The target was an archaeal nascent polypeptide-associated complex protein, or one domain of it. Its site lay mainly on β-strands, where nonpolar side chains sat among polar and charged ones.

Target sequence: MMQRMGLSMDALSDVQNVIIKTSSKEITIEEPEVAVMEMQGQKIFQVTGGMISEKAVERKITIPEEDVRLVADQTSKSPEEARKALEQCEGDLAKAILLLQS

The starting design was an 81-residue minibinder: SFKEMLEVLKENALEFLEKNPDKDIEIRKERIEDGNGMVAILIEANGKPLATILLPSTFDVDEVKEELEEVIEEYKKRRNQ

Predicted complex (target, then binder):
């Protein structure tokens, strides 16, 4: 008859990968087996097998070019050195200037 | 119902454990960014996720995790007898 009163997990065919992004990491599962169950208009997925890798999430900070120029001018360093310092200091102008002057 | 869903998940977890008998199994929960309230329950061995359950946070995710932990612990007890 009906399995578990109409609830069952249905396989999704031909899934190439599953990517799970959290605040701290990115989990990639290549060629997994994926099953889905729908309940009250919502979906539950079960992912098994596959090749699994995790990568730490890097915060990307957009550095305005005017900030790069400001730091370079204040420290007499190249724009590339200024950009690197700003990236290392997460965009903090004061910290980047201090880093380059020490 | 939620209870019926939970029983399906528990049966699947037990079947999975039986296929991986020599592994030190742990379970953890991860919140998914940009998943609109989706949560991942990861069943891991040696730090690698062997099975992942993705469900909306509108369900009681903590209860699901606790019930799956019980299945894992009961399996470990039987294996050690």
């Amino acid at each position: 008859m009906m399995q578990r009163m109409g609830l069952s997990m249905d396989a999704l065919s031909d899934v190439q990968n599953v990517i799970i992004k959290t605040s701290s990491k990115e989990i990639t599962i290549e060629e997994p087996e994926v099953a889905v169950m729908e309940m009250q208009g919502q979906k539950i997925f079960q992912v098994t097998g596959g090749m699994i890798s995790e990568k730490a999430v890097e915060r990307k900070i957009t550095i305005p070019e005017e900030d790069v120029r400001l730091v370079a001018d204040q420290t007499s360093k190249s724009p590339e050195e200024a950009r690197k310092a700003l990236e290392q200091c997460e965009g903090d102008l004061a910290k980047a200037i201090l880093l380059l002057q020490s | 119902s939620f209870k019926e869903m939970l029983e399906v998940l528990k049966e699947n977890a037990l079947e999975f454990l039986e296929k991986n008998p020599d592994k030190d199994i742990e379970i953890r929960k991860e919140r998914i960014e940009d998943g609109n309230g989706m949560v991942a329950i990861l069943i891991e061995a040696n730090g690698k996720p062997l099975a992942t359950i993705l469900l909306p946070s509108t369900f009681d995710v903590d209860e699901v995790k606790e019930e799956l932990e019980e299945v894992i612990e009961e399996y470990k007890k039987r294996r050690n007898q």

All structures and binding effects described here were computed predictions, not experimental measurements. Residues belong to the binder unless marked as the target's.

The first candidate combined E44→Y in strand 2 with T52→Y in strand 3. E44 lay near the like-charged target E54, while T52 touched target I20 and paired its backbone with target V47. The variant was predicted to perform worse than the starting design. Y52 reached further, to target I27 and I29, but Y44 only grazed the site; these contacts did not explain the loss.

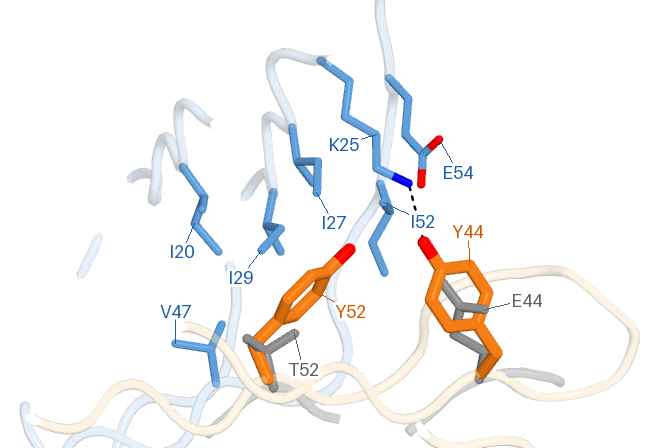
T52→Y and E44→Y, with old side chains gray, new ones orange, and target residues including I20, I27 and E54 blue. Each close-up shows one of several predicted models, with close polar atoms joined by dashes; some don't hold up in repeat predictions, and the text doesn't count them.

Next came L9→Q and N12→F in helix 1, where L9 rested on target M37 and N12 hydrogen-bonded to target Q46. Predicted affinity was higher, and this became the working design. Q9 took over the bond to target Q46, while F12 lay against target Q46 and T48. Together they probably buried more surface without sacrificing the polar contact.

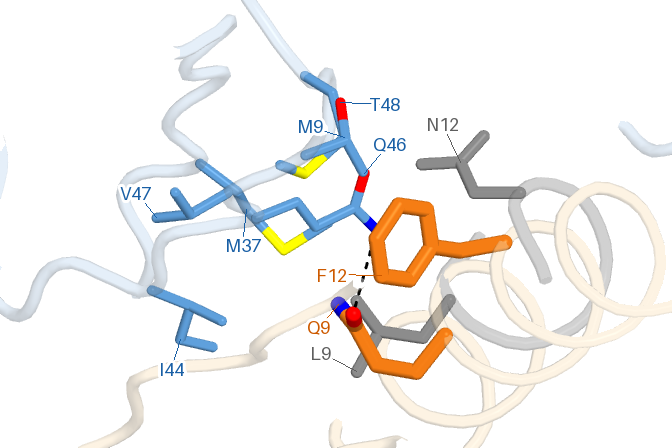
L9→Q and N12→F beside target M37, Q46 and T48.

L54→N was paired with F59→V. In strand 3, L54 met target F45 through both backbone bonding and packing; the loop residue F59 covered target M39, Q42 and I44. Modeling suggested that the binder lost much of its affinity. No reliable pose emerged, plausibly because two hydrophobic contacts were weakened at once.

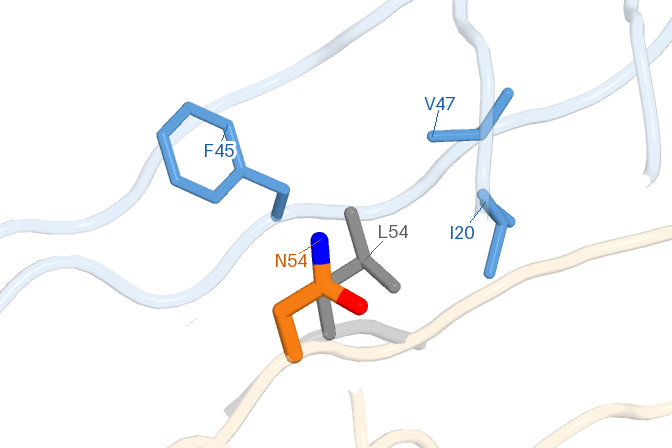
L54→N, superimposed on the earlier pose, near target I20, F45 and V47.

Another candidate joined L54→H to E30→L, altering the contact with target F45 and a strand 1 contact with target T22. With these applied, binding was expected to fall sharply. Again the binder could not be placed with confidence. Both polar replacements pointed to a need for a nonpolar residue at 54, although neither was tested alone.

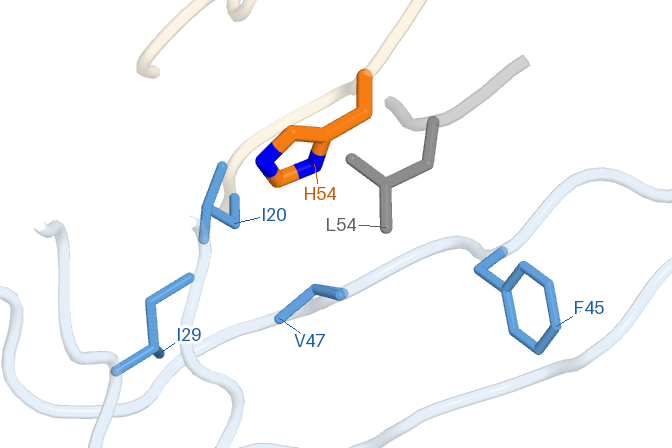
L54→H among target I20, I29, F45 and V47.

E44→Y and T52→Y then returned with E15→K in helix 1. E44 now skimmed target K25, T52 touched target I20, and E15 had no lasting partner. Grafting these onto the working design improved its modeled grip, and all three were kept. Y44 hydrogen-bonded to target K25 and E54. Y52 covered target I20, I27, I29 and I52 and also bonded to target E54, suiting a ring with a polar tip. Since the same tyrosines had fared worse earlier, their value apparently depended on K15 or the previous helix substitutions.

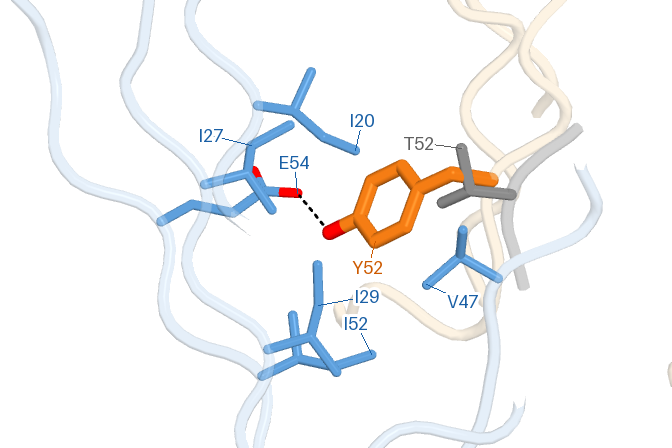
T52→Y with target I20, I27, I29, I52 and E54.

The next candidate carried N46→D, I53→V and F59→L. The loop residue N46 had no stable contact, I53 brushed target I44 and F45, and F59 met target M39, Q42 and I44. The variant performed worse than the working design in prediction. The smaller L59 no longer reached target Q42, and E30 lost hydrogen bonds to target T22 and S24; either could have contributed.

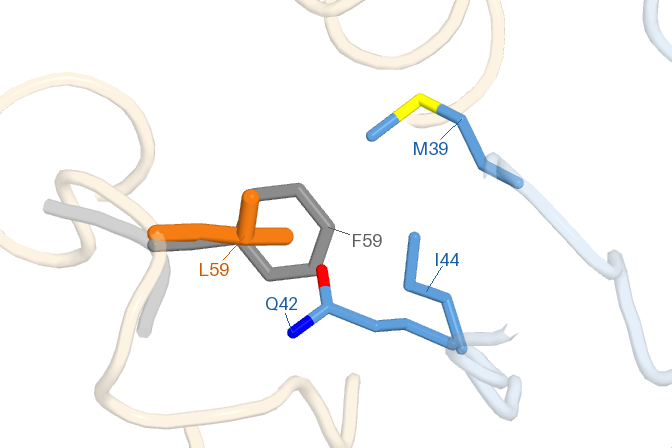
F59→L beside target M39, Q42 and I44.

Y52→W and L54→I altered the strand 3 residues covering the target's isoleucine cluster and target F45. Computed affinity was lower. I54 kept leucine's partners, and W52 still covered the cluster but lacked the bond to target E54. The missing hydroxyl may have mattered, as may isoleucine's different branching.

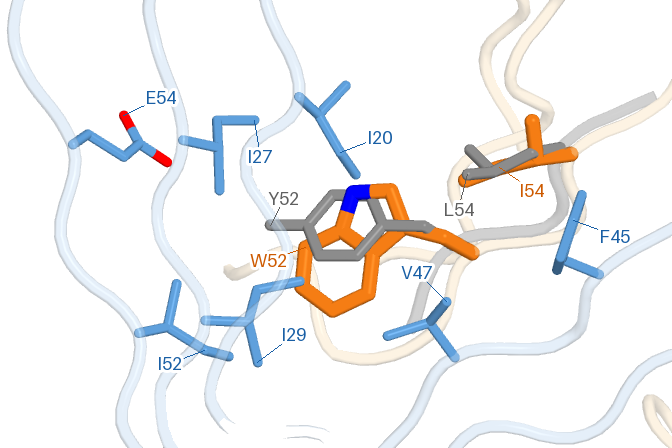
Y52→W and L54→I with target I20, I27, F45 and E54.

Q9→R and F12→Y changed both residues facing target Q46, while E33→D shortened a loop residue whose backbone bonded to target K21. Modeling indicated a large loss of affinity. Without a trustworthy pose, crowding around target Q46 remained only a possible cause.

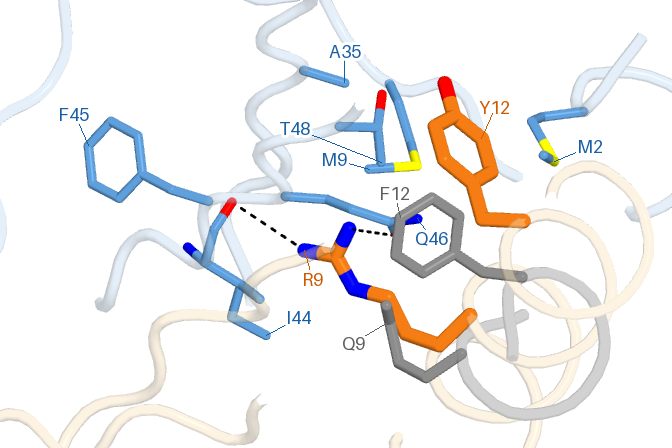
F12→Y and Q9→R near target M9, Q46 and T48.

E30→N came with P49→D. E30 had hydrogen-bonded to target T22 and S24, and P49 in strand 3 had leaned on target I52 and E54. With both applied, predicted binding went down. N30 made no persistent contact, and D49 placed a negative charge beside target E54, probably repelling it.

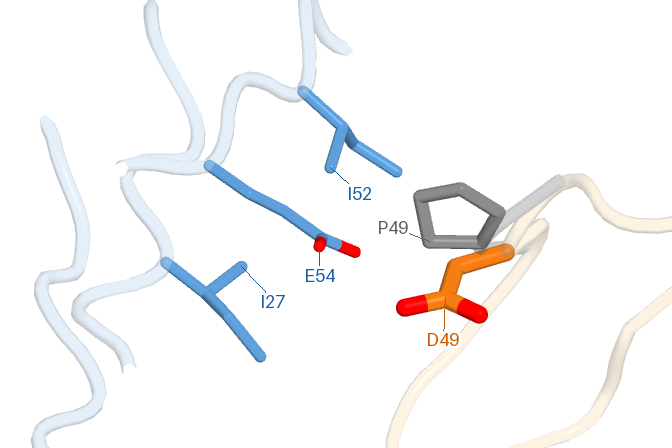
P49→D near target I27, I52 and E54.

L50→A and A51→L shifted bulk along strand 3. L50 had made a backbone hydrogen bond with target T48, which A51 scarcely reached. The pair greatly loosened the modeled grip. L51 pressed against target T48, but the backbone bond and E30's hydrogen bonds vanished, suggesting that the binder sat less well.

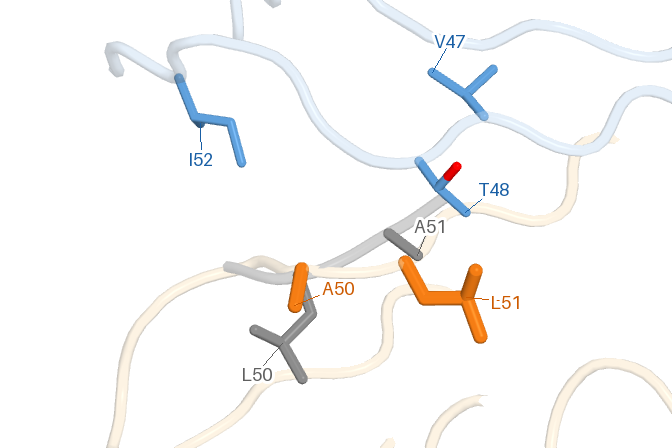
L50→A and A51→L beside target V47, T48 and I52.

R31→F and I53→V replaced strand residues in glancing contact, the former with target K21 to S23 and the latter with target I44 and F45. The variant was predicted to perform on par with the working design and was not adopted. Both new side chains remained marginal to the interface, which probably explained the tolerance.

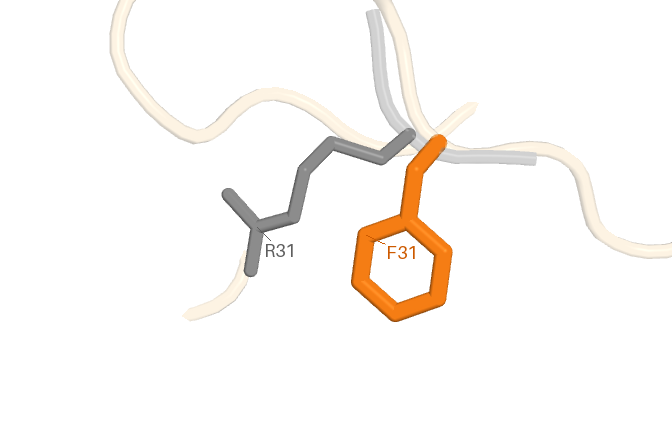
R31→F, with no target residue near enough to draw.

In helix 1, E4→I was combined with F16→L. E4 lay against target L7, and F16 hardly met target T48. Predicted affinity was higher, and both substitutions entered the working design. Their partners were unchanged. Isoleucine plausibly suited the target's leucine better than a charged glutamate, though its effect could not be separated from that of L16.

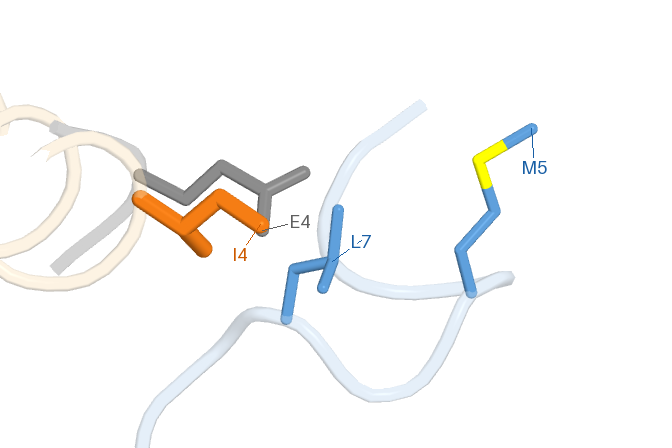
E4→I beside target M5 and L7.

I4→L and F12→N then altered the contacts with target L7 and with target Q46 and T48. In the model, the binder lost considerable affinity. L4 still touched target L7, but N12 made only faint contact and Q9 lost its bond to target Q46. The phenyl ring may have supported that bond.

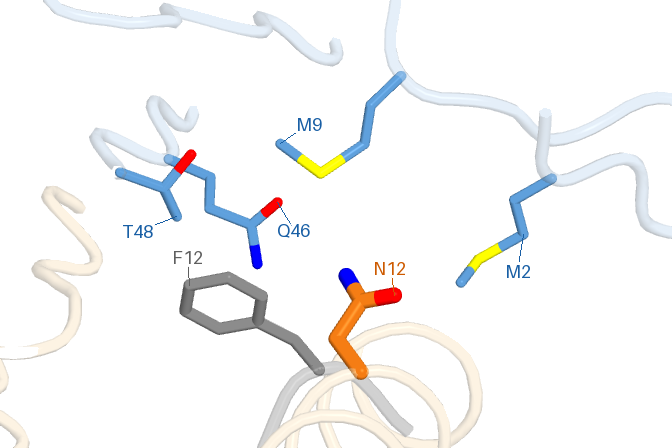
F12→N near target M9, Q46 and T48.

The following candidate carried I4→A, K29→P and Y52→L. I4 touched target L7, K29 had no regular partner, and Y52 spanned the isoleucine cluster. With all three applied, binding was expected to drop steeply. A4 lost its contact, and L52 reached only target I20 and V47. Proline, lacking a backbone NH, may also have disturbed strand 1.

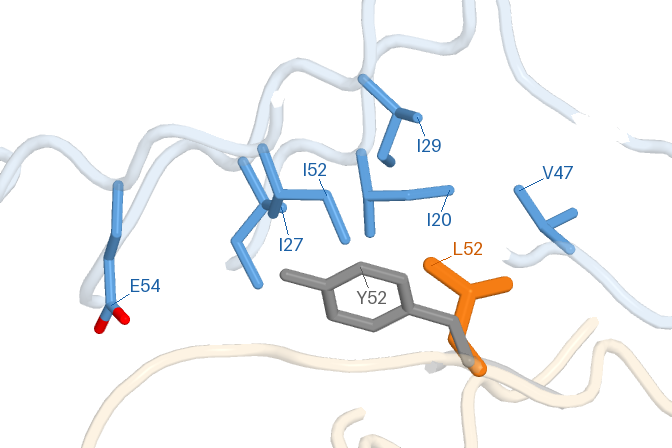
Y52→L among target I20, I27, I29, V47 and I52.

Y52→L was also tried with V8→Q, at a helix position resting on target M9 and M37. This combination loosened the predicted grip. Q8 kept those partners and added a backbone-mediated bond to target Q46, but L52 held only target V47. Poorer coverage of the cluster again seemed a likely cause.

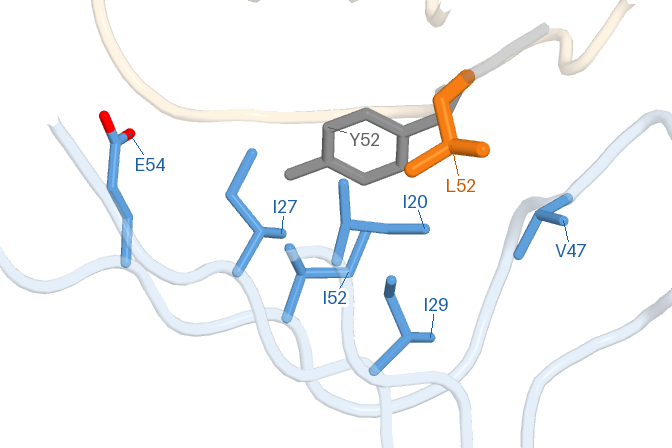
Y52→L with target I20, V47, I52 and E54.

F2→V, I4→F and E33→A came together. F2 grazed target M39, I4 met target L7, and E33 lay along target K21 to S23. In prediction the variant performed about as well as the working design, which stayed in place. F4 moved to target M5, S8 and M37. A33 preserved the backbone bond to target K21, suggesting that glutamate's charge was dispensable.

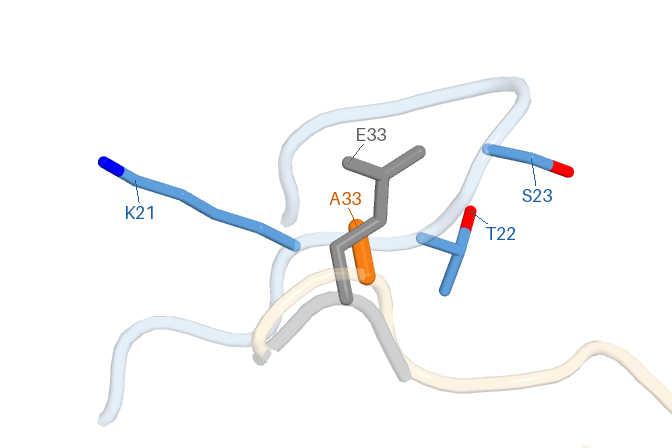
E33→A beside target K21, T22 and S23.

I4→L, E7→K and F59→W replaced a contact with target L7, an unengaged helix residue and a contact with target I44, respectively. Computed affinity was similar, and none was retained. L4 and W59 both reached target M39, and W59 hydrogen-bonded to target Q42. Binder M5 lost target M37, perhaps offsetting those gains.

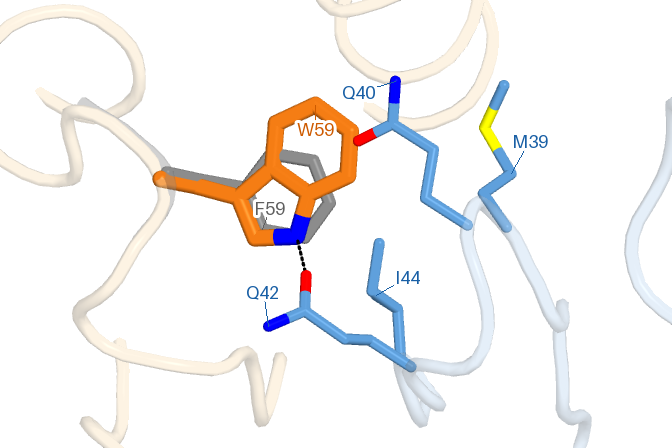
F59→W with target M39, Q42 and I44.

E7→Q was paired with L50→F. E7 had no consistent partner, and L50 now only skirted target T48, G49 and I52. Modeling suggested a large loss of affinity. Q7 reached target M2, F50 stayed peripheral, and E30 lost its hold on target T22 and S24. E30's hydrogen bonds had once been lost without penalty, so the contacts did not fully explain the drop.

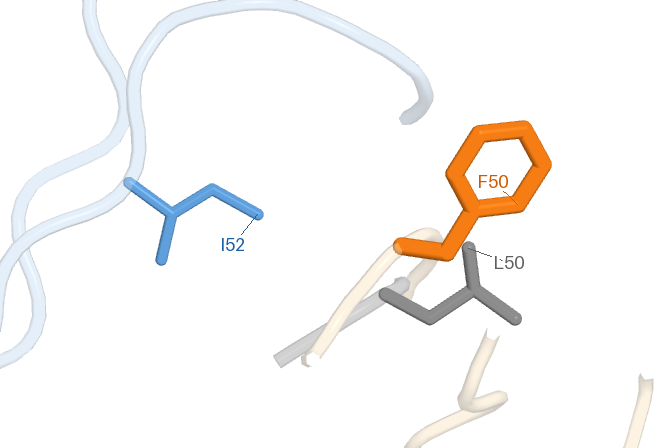
L50→F near target I52.

The best design overall carried E4→I, L9→Q, N12→F, E15→K, F16→L, E44→Y and T52→Y. Its interface was modeled with confidence, and it was predicted to bind far better than the starting design.

Final sequence: SFKIMLEVQKEFALKLLEKNPDKDIEIRKERIEDGNGMVAILIYANGKPLAYILLPSTFDVDEVKEELEEVIEEYKKRRNQ

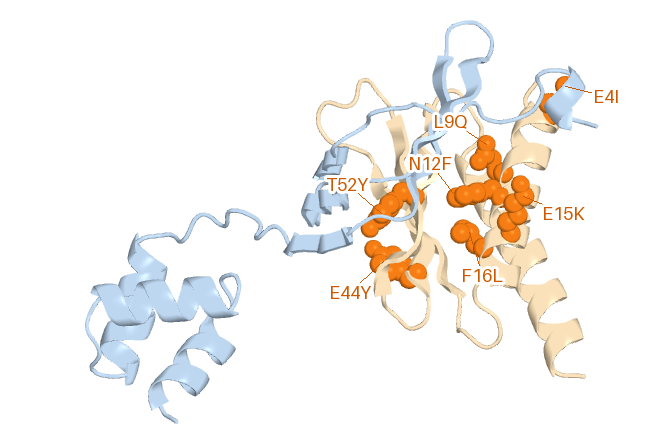
The final complex, with the target pale blue, the binder pale orange and substituted side chains as orange spheres.

For this target, the predictions favored a binder strand paired by its backbone with target F45 and V47, bearing leucine at 54 and tyrosine at 52. That tyrosine covered the isoleucine cluster and, with Y44, offered hydrogen bonds to target E54, although the pair helped only alongside helix substitutions. On the helix, the favored arrangement placed sizable hydrophobic residues at 4 and 5, valine at 8, and Q9 and F12 against target Q46. E30 and P49 supported the edges, and an aromatic residue at 59 covered target I44.

The predictions disfavored candidates with polar residues at 54, leucine or tryptophan at 52, an acid at 49 beside target E54, replacements for L50, or disruption of the Q9 and F12 pair. Because substitutions always came in groups, each preference remained an inference.